The target is an IDEAL domain-containing protein from Bacillaceae, or possibly one domain of it. Its site is almost entirely helical and mixes hydrophobic patches with charged side chains.

Target sequence: MNNGKSYSEMAKSYAMNKKKKDAHMKELMIDMIIHESILTYKKMKLAEQINEALDTKDRKLFTLLSTEWNEITKMFGT

Starting antibody Fv: VH: EVQLQQSGAELVRPGALVKLSCKASGFLFNLLIMHWVKQRPEQGLEWIGWIFPPLGIIIYDPRFRGKASITADTSSNTAYLQLSSLTSEDAAVYYCATDSLYLVGIPVYWGQGTTLTVSA VL: DIQMTQSPSSLFASLGGKVTITCKASQDIFNYLAWFQHKPGKGPRLLIHYASTLQPGIPSRFSGSGSGRDYSFSISNLEPEDIATYYCLQTIGRYTFGGGTKLEIK

Predicted starting complex, target first:
């Protein structure tokens, strides 16, 4: 976990503070967006797995997934 | 917790091609980024790239484009590193590593390493 | 490409002592920096992420600090098992390891 800024917030900060013509900044912003997209995808799929655990009444799996959900929510704490 | 098992040591000839494997076990493998890292004596650790199979994303360090090819087989929870046109500079220990669900992109869990030797 | 300059390349220290390793990035990396311990025959071990956040199970004698381009890593109360090579890694762009610091204890 971390931190005062998410990758999304940092990408916005770079855009505000730097000219978009800078090739290095463009690559860095793209990498940040990719990272954020992966984080969002993980959150979405974890939610789906929690629902599936409830549907199959797998209490052990549900408890495990709910713990992971709480950890991911802390990371998104913006 | 994720456990990573890498394929065994390889001895190959210059100019050849080799494919190294890294099999993951554990929870929610399809949600993990897989990294490949090269370690030569006296050169330290070098990040090669990573793959995130669910979104079809593969990212390489520019120094390894054309040398390395990273793929994955999600049905077997296995990632692969293919190295082409081998030279003595490719002789190294190669590690795979994954992130966790909440430490996205951080190589948290590591394999034991695969030693690649290139015969002179 | 973000370059990471790690200093020193090697260290000799006494048991019970303290060492400090630094990494300087070629641009601001906004605390997206991790520290790893690497021993022969094993994969690296993550010690610290986001510059200062200690991984679960890692002793509190390991610490990290810094911001912007300048980051530090310290080990206090050195023990024999701390003999290893240590690396920083920036994780904001195309990932880059520092050159490593080999720690030996005398």
């Amino acid at each position: 976990m971390n931190n005062g800024k998410s990758y999304s917030e940092m990408a916005k900060s770079y855009a505000m503070n730097k000219k978009k013509k800078d090739a290095h900044m463009k690559e860095l912003m793209i990498d940040m967006i990719i990272h954020e997209s992966i984080l969002t995808y993980k959150k979405m799929k974890l939610a789906e797995q929690i629902n599936e655990a409830l549907d199959t009444k797998d209490r052990k799996l549900f408890t495990l997934l709910s713990t992971e959900w709480n950890e991911i929510t802390k990371m998104f704490g913006t | 917790e994720v456990q990573l098992q890498q394929s065994g040591a390889e001895l190959v000839r210059p100019g050849a091609l080799v494919k190294l494997s890294c099999k993951a076990s554990g929870f929610l493998f399809n949600l993990l980024i897989m990294h490949w890292v090269k370690q030569r004596p006296e050169q330290g650790l070098e990040w090669i790239g990573w793959i995130f199979p669910p979104l079809g994303i593969i990212i390489y360090d520019p120094r390894f484009r054309g040398k390395a090819s990273i793929t994955a087989d999600t049905s077997s929870n296995t990632a692969y590193l293919q190295l082409s046109s081998l030279t003595s500079e490719d002789a190294a220990v190669y590690y795979c590593a994954t992130d966790s669900l909440y430490l996205v992109g951080i190589p948290v869990y590591w394999g034991q390493g695969t030693t690649l030797t290139v015969s002179a | 490409d973000i370059q990471m300059t790690q200093s020193p390349s090697s260290l000799f220290a006494s048991l019970g002592g303290k060492v400090t390793i630094t990494c300087k990035a070629s641009q601001d990396i906004f605390n997206y920096l991790a520290w790893f311990q690497h021993k022969p025959g094993k994969g690296p071990r993550l010690l610290i992420h986001y510059a200062s956040t200690l991984q679960p199970g890692i002793p509190s004698r390991f610490s990290g600090s810094g911001s912007g381009r300048d980051y530090s890593f310290s080990i206090s109360n050195l023990e024999p098992e701390d003999i290893a090579t240590y690396y920083c890694l920036q994780t904001i762009g195309r990932y880059t390891f520092g050159g490593g610091t080999k720690l030996e204890i005398k």

Binder residues carry H: for the heavy chain or L: for the light, target residues have no prefix, and numbering is sequential along each chain. Every structure and outcome here is a computed view of the interface, not a laboratory measurement.

At the start, CDR-H2 covers Ile34, Ile38 and Tyr41, while H:Asp99 forms a salt bridge with Lys42 and L:Arg94 with Asp31. Each mutant is made from the best design so far, called the parent.

Q: With valine in place of H:Phe27, glutamate in place of H:Ser100 and phenylalanine in place of H:Tyr102, how does predicted binding compare with the parent's?

A: Roughly level, so the parent stays. Valine gives up the ring's packing against Leu61, Leu64 and Leu65. Glutamate keeps the backbone hydrogen bond to Lys42, and H:Phe102 still meets Glu71, Ile72 and Met75, suggesting that these contacts need no hydroxyl.

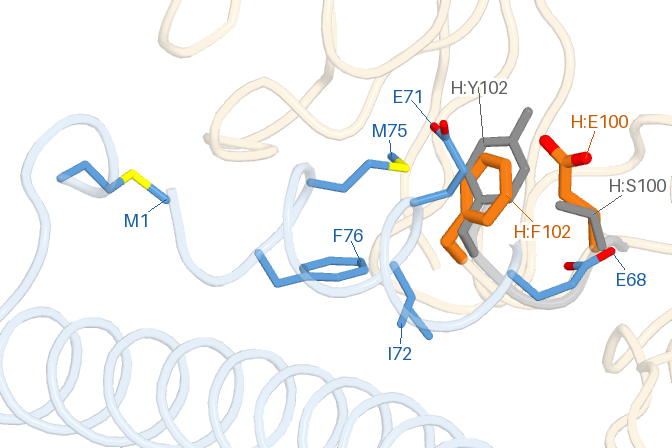
Phenylalanine in place of H:Tyr102 and glutamate in place of H:Ser100, with old side chains gray, new ones orange, and target residues including Glu71, Ile72 and Met75 blue. In every panel, a dashed line is a polar contact in that particular model; the discussion ignores those that don't recur across predictions.

Q: After putting alanine in place of H:Leu32, aspartate in place of H:Ser100 and asparagine in place of L:Gly93, does predicted binding go down?

A: Yes, it goes down. H:Leu32 and L:Gly93 only graze the target in the parent, whereas H:Ser100 bonds to Lys42. The mutant cannot be placed reliably, so its contacts offer no explanation.

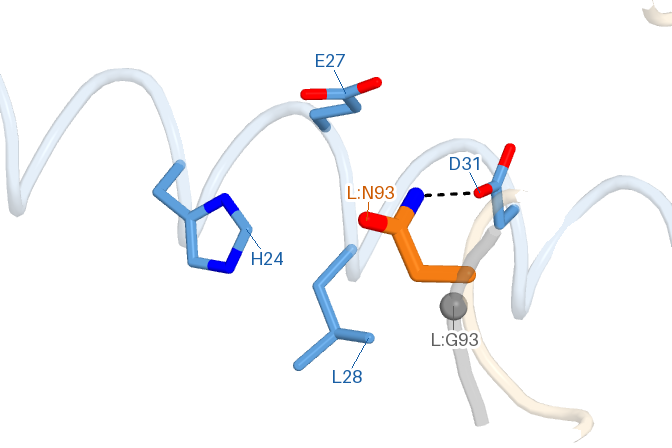
Asparagine in place of L:Gly93, with Glu27, Leu28 and Asp31.

Q: What are valine in place of H:Leu101, tyrosine in place of L:Asp28 and lysine in place of L:Tyr32 likely to do to binding?

A: They are predicted to enhance it, and all three are carried forward. The shorter valine in CDR-H3 rests against Lys42 instead of Leu46 and Glu68, while H:Tyr102 leaves Met75. Neither new light-chain residue holds a contact, which points toward valine without isolating it.

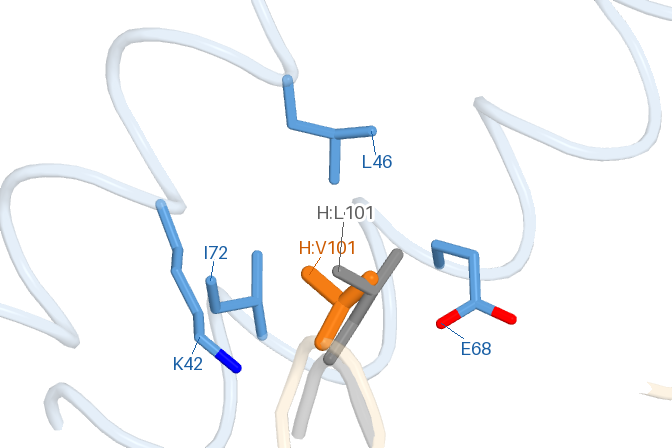
Valine in place of H:Leu101, with Lys42, Leu46 and Glu68.

Q: Judge proline in place of H:Tyr102: does modelled binding drop?

A: No, it climbs, and this mutant becomes the parent. Proline keeps the packing against Glu71 and Ile72. Elsewhere, H:Leu55 gains Ile38 and L:Ile92 loses Leu28. Because proline restricts its own backbone, it may hold CDR-H3 in a shape that suits the site.

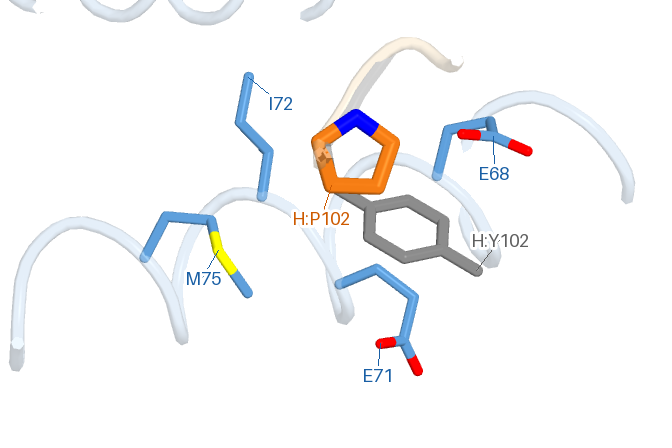
Proline in place of H:Tyr102, with Glu71, Ile72 and Met75.

Q: How does a mutant with glutamate in place of H:Leu28, methionine in place of H:Ile57 and asparagine in place of L:Gly93 stack up against the parent?

A: Far behind it in predicted binding. Methionine still covers Ile34 and Ile38, and asparagine reaches Asp31, but glutamate abandons Leu65 and merely brushes Gln49. H:Val101 also loses its backbone bond to Lys42. A charge facing a hydrophobic patch is a plausible cause.

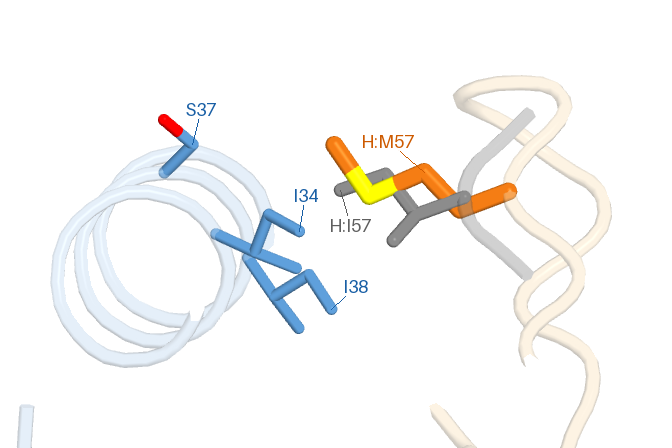
Methionine in place of H:Ile57, with Ile34, Ser37 and Ile38.

Q: With lysine in place of H:Leu28, tyrosine in place of H:Asp99 and leucine in place of L:Ile92, is binding expected to fall?

A: Yes, steeply, and no dependable pose emerges. Tyrosine cannot replace aspartate's salt bridge to Lys42, and lysine is a poor match for Leu65. Either could be responsible.

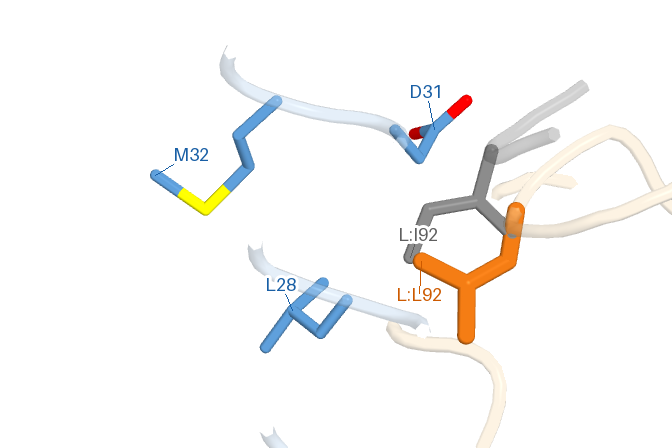
Leucine in place of L:Ile92, with Leu28, Asp31 and Met32.

Q: What is the likely effect of asparagine in place of H:Leu28, phenylalanine in place of H:Asp99 and leucine in place of L:Phe30?

A: Much weaker predicted binding, with the mutant's placement uncertain. Again the acid facing Lys42 and the leucine facing Leu65 disappear together, now along with the ring against Met32, so their costs cannot be separated.

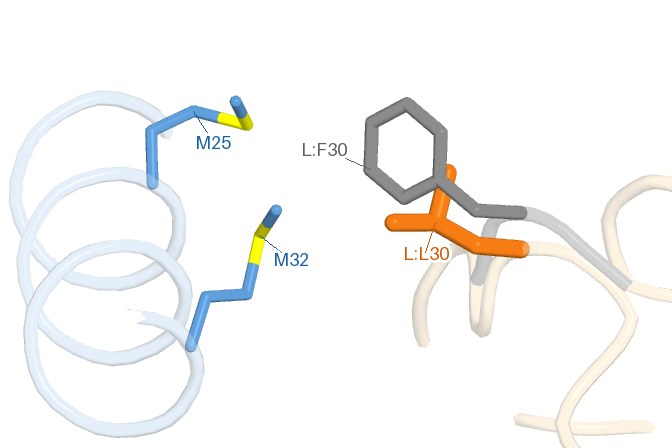
Leucine in place of L:Phe30, with Met25 and Met32.

Q: Consider valine in place of L:Thr91 and lysine in place of L:Tyr95: does computed binding drop?

A: No, it rises, and both CDR-L3 edits are kept. Threonine only skims His35, whereas valine makes a backbone hydrogen bond to Tyr7. Lysine surrenders tyrosine's packing and hydrogen bond with His35, which now bonds to the backbone of H:Val104. Removing the ring may let CDR-H3 settle there, although H:Leu31 stops packing against Lys42.

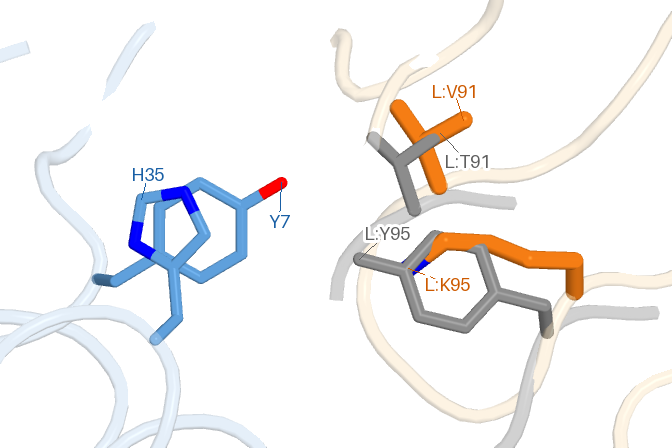
Lysine in place of L:Tyr95 and valine in place of L:Thr91, with Tyr7 and His35.

Q: Where do serine in place of H:Phe29, phenylalanine in place of H:Met34 and valine in place of H:Pro54 leave predicted binding relative to the parent?

A: Ahead of it, making this the new parent. Valine lies against Tyr41 just as proline does, and H:Phe52 gains packing against Lys42. The other edited positions have no lasting target contact before or after, so any contribution from them probably comes through loop shape.

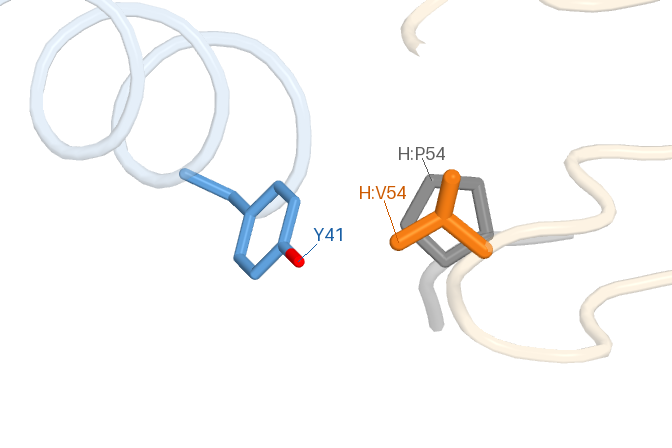
Valine in place of H:Pro54, with Tyr41.

Q: After putting tyrosine in place of H:Leu31 and lysine in place of H:Pro102, does predicted binding go down?

A: Yes, a long way. Tyrosine adds Tyr41 to the existing contacts, but lysine loses Ile72, and neighbouring H:Val101 loses its backbone bond to Lys42. Lysine beside Glu71 looks attractive by charge, yet may not repay the loss of proline's rigidity.

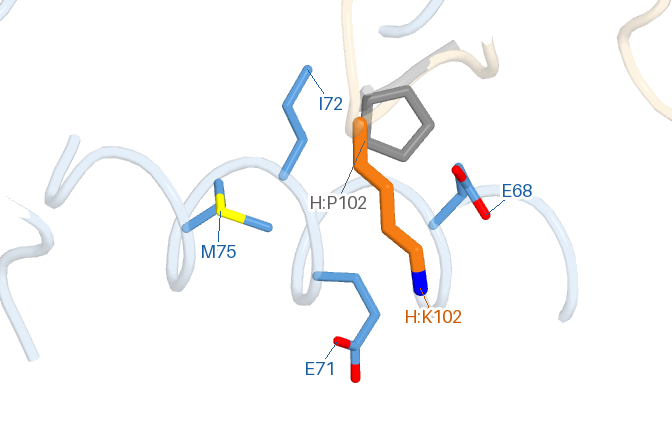
Lysine in place of H:Pro102, with Glu68, Glu71 and Ile72.

Q: What should we expect from asparagine in place of H:Val101, leucine in place of L:Phe30 and isoleucine in place of L:Arg94?

A: Greatly diminished binding in the prediction, with no trustworthy pose. In the parent, valine lies against Lys42 and Leu46, arginine pairs with Glu27 and Asp31, and L:Phe30 has no stable contact. Losing the nonpolar packing or the salt bridges therefore seems the likelier cause.

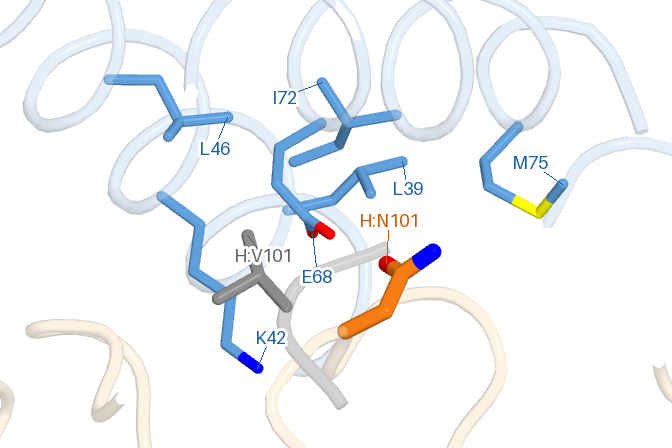
Asparagine in place of H:Val101, laid onto the parent's pose, with Leu39, Lys42 and Leu46.

Q: Judge leucine in place of H:Val101 and tyrosine in place of L:Lys32: does modelled binding drop?

A: Yes, it drops sharply. Restoring these starting residues shifts the pose. Leucine meets Glu68 instead of Lys42 and Leu46, tyrosine finds Tyr7, and H:Leu28 comes away from Leu46, Leu65 and Glu68. Compact valine may seat the loop better, though the light-chain edit could also drive the shift.

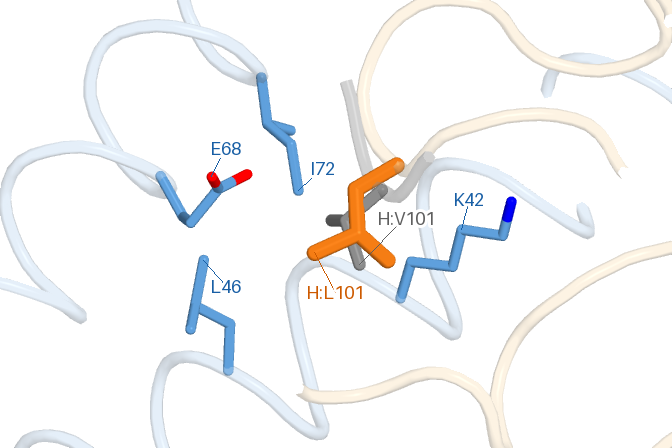
Leucine in place of H:Val101, with Lys42, Leu46 and Glu68.

Q: How does leucine in place of L:Ile92 measure up against the parent?

A: About level in predicted binding, and isoleucine stays. Both isomers cover Leu28 and Met32, so this patch seems to accept either branching pattern.

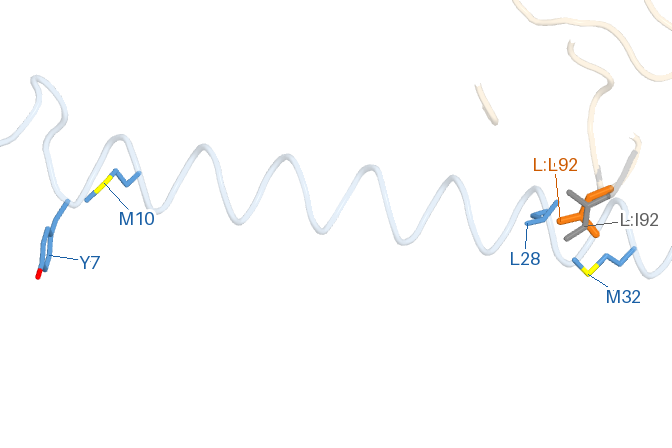
Leucine in place of L:Ile92, with Tyr7, Met10, Leu28 and Met32.

Q: With glutamine in place of H:Leu28, tryptophan in place of H:Val104 and leucine in place of L:Ile92, is binding expected to fall?

A: Yes, severely, and the complex has no convincing arrangement. The light-chain edit is neutral alone, so suspicion falls on the others. Tryptophan may overfill valine's space among His35, Ile38, Leu39 and Lys42, while glutamine brings a polar group to Leu46 and Leu65.

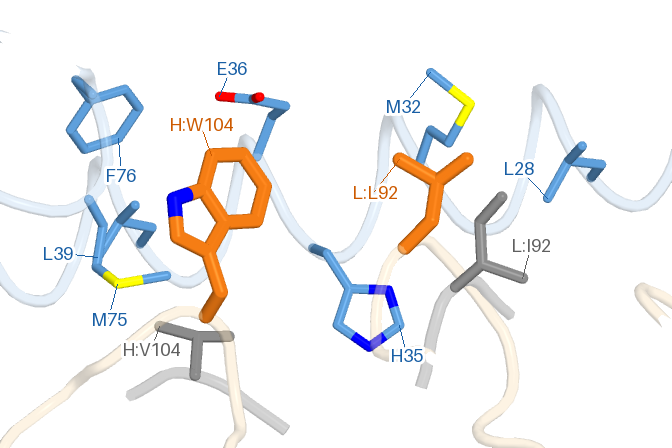
Tryptophan in place of H:Val104 and leucine in place of L:Ile92, with Leu28, Met32, His35 and Leu39.

Q: What is glutamine in place of H:Ser100 likely to do to binding?

A: It is predicted to diminish it greatly. The backbone bond from this position to Lys42 disappears, H:Phe27 leaves its leucine patch, and CDR-H3 picks up contacts at Ile72 and Met75, suggesting that the loops rearrange. Size alone is not the explanation, since similarly sized glutamate keeps that bond in an earlier mutant.

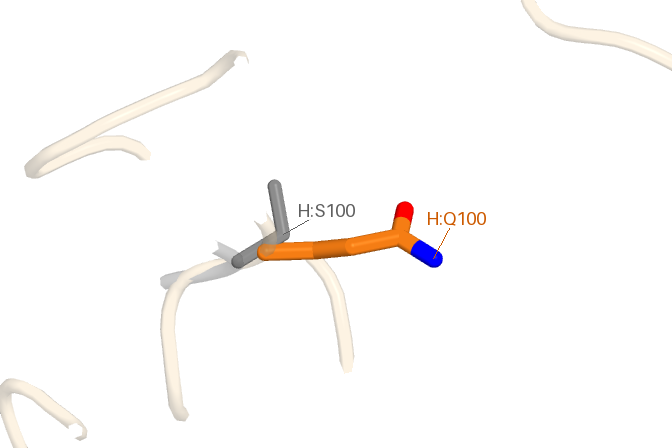
Glutamine in place of H:Ser100, with no target residue near enough to draw.

Q: Consider methionine in place of H:Leu28, asparagine in place of H:Leu55 and serine in place of L:Arg94: does computed binding drop?

A: Yes, it drops. Methionine retains Leu46 but not Leu65 or Glu68, asparagine lets go of Tyr41, and serine forfeits the salt bridges to Glu27 and Asp31. Each edit removes something, so the cost may be shared.

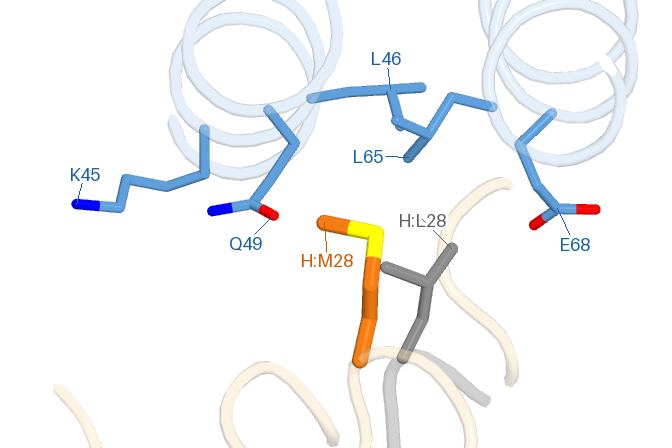
Methionine in place of H:Leu28, with Leu46, Leu65 and Glu68.

Q: How does a mutant with aspartate in place of H:Leu31, lysine in place of H:Ile59 and leucine in place of L:Tyr50 compare with the parent?

A: Its predicted binding is far behind. Aspartate keeps the backbone bond to Lys42 but trades Lys45 for Tyr41, and lysine still only grazes Asp31 and Ile34. Leucine settles against Met75, while H:Phe27 loses its patch. Neither new charge forms a salt bridge, so each may shed water for little return.

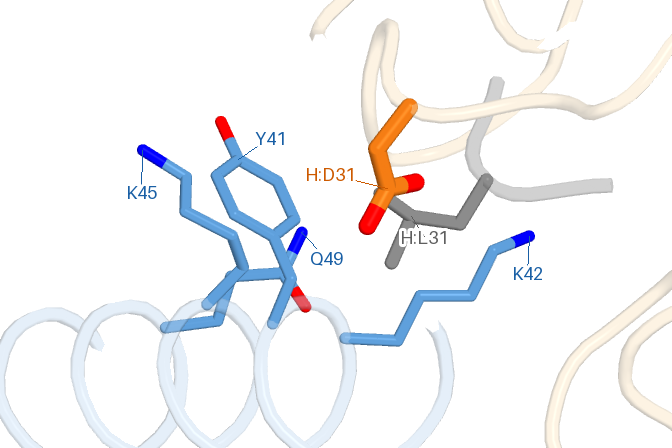
Aspartate in place of H:Leu31, with Tyr41, Lys42 and Lys45.

Q: With threonine in place of H:Pro102, does predicted binding go down?

A: Yes, it goes down. Threonine preserves the contacts with Glu71 and Ile72, but H:Val101 loses its backbone bond to Lys42 and H:Leu103 loses Met75. This supports the inference that proline helps by positioning its neighbours.

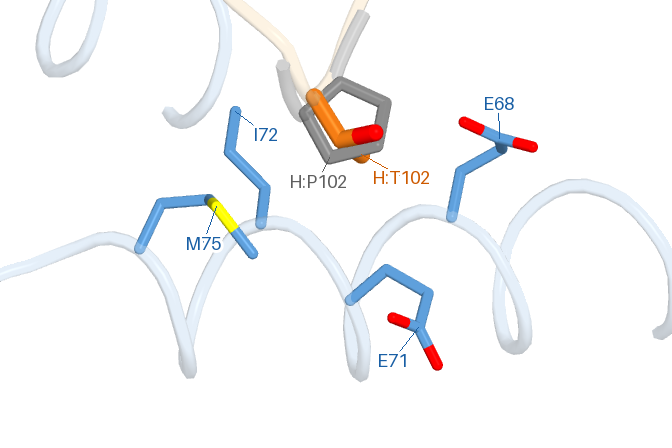
Threonine in place of H:Pro102, with Glu71, Ile72 and Met75.

The best design overall is the standing parent, predicted to bind far better than the start. It carries H:Ser29, H:Phe34, H:Val54, H:Val101, H:Pro102, L:Tyr28, L:Lys32, L:Val91 and L:Lys95.

Final sequence: VH: EVQLQQSGAELVRPGALVKLSCKASGFLSNLLIFHWVKQRPEQGLEWIGWIFPVLGIIIYDPRFRGKASITADTSSNTAYLQLSSLTSEDAAVYYCATDSVPLVGIPVYWGQGTTLTVSA VL: DIQMTQSPSSLFASLGGKVTITCKASQYIFNKLAWFQHKPGKGPRLLIHYASTLQPGIPSRFSGSGSGRDYSFSISNLEPEDIATYYCLQVIGRKTFGGGTKLEIK

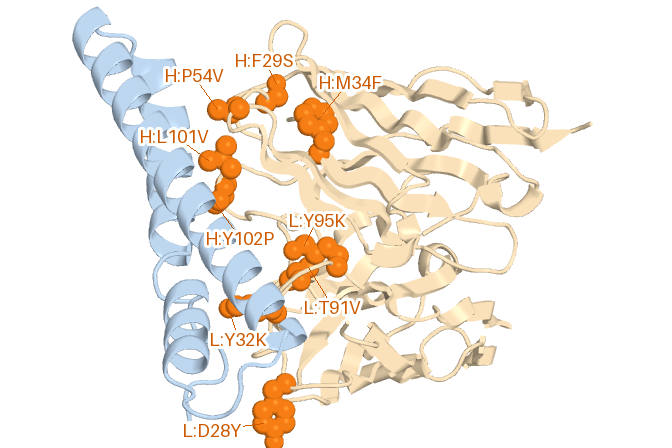
The whole final complex, with the target pale blue, the binder pale orange and side chains that differ from the start as orange spheres.

What does this target want from a binder? The predictions favor a CDR-H3 fitted around Lys42, with a salt bridge from H:Asp99 and backbone hydrogen bonds from H:Ser100 and H:Val101. Rigid H:Pro102 sits against Glu71 and Ile72, and compact H:Val104 beside His35, Ile38 and Leu39. Single edits support the serine and the proline, while the other preferences rest on contacts and combined edits.

Around that core, the predictions favor hydrophobic side chains: H:Leu28 against Leu46 and Leu65, aromatic and aliphatic CDR-H2 residues over Ile34, Ile38 and Tyr41, and L:Ile92, or leucine, against Leu28 and Met32. H:Phe27 covers Leu61, Leu64 and Leu65, although one mutant holds level without it. Positive L:Arg94 complements Glu27 and Asp31.

They disfavor mutants that make H:Leu28 polar, put aromatic bulk in place of H:Asp99 or H:Val104, remove the charge of L:Arg94, or disturb the backbone bonds to Lys42. Nor do they support adding a charge merely because an opposite one lies nearby.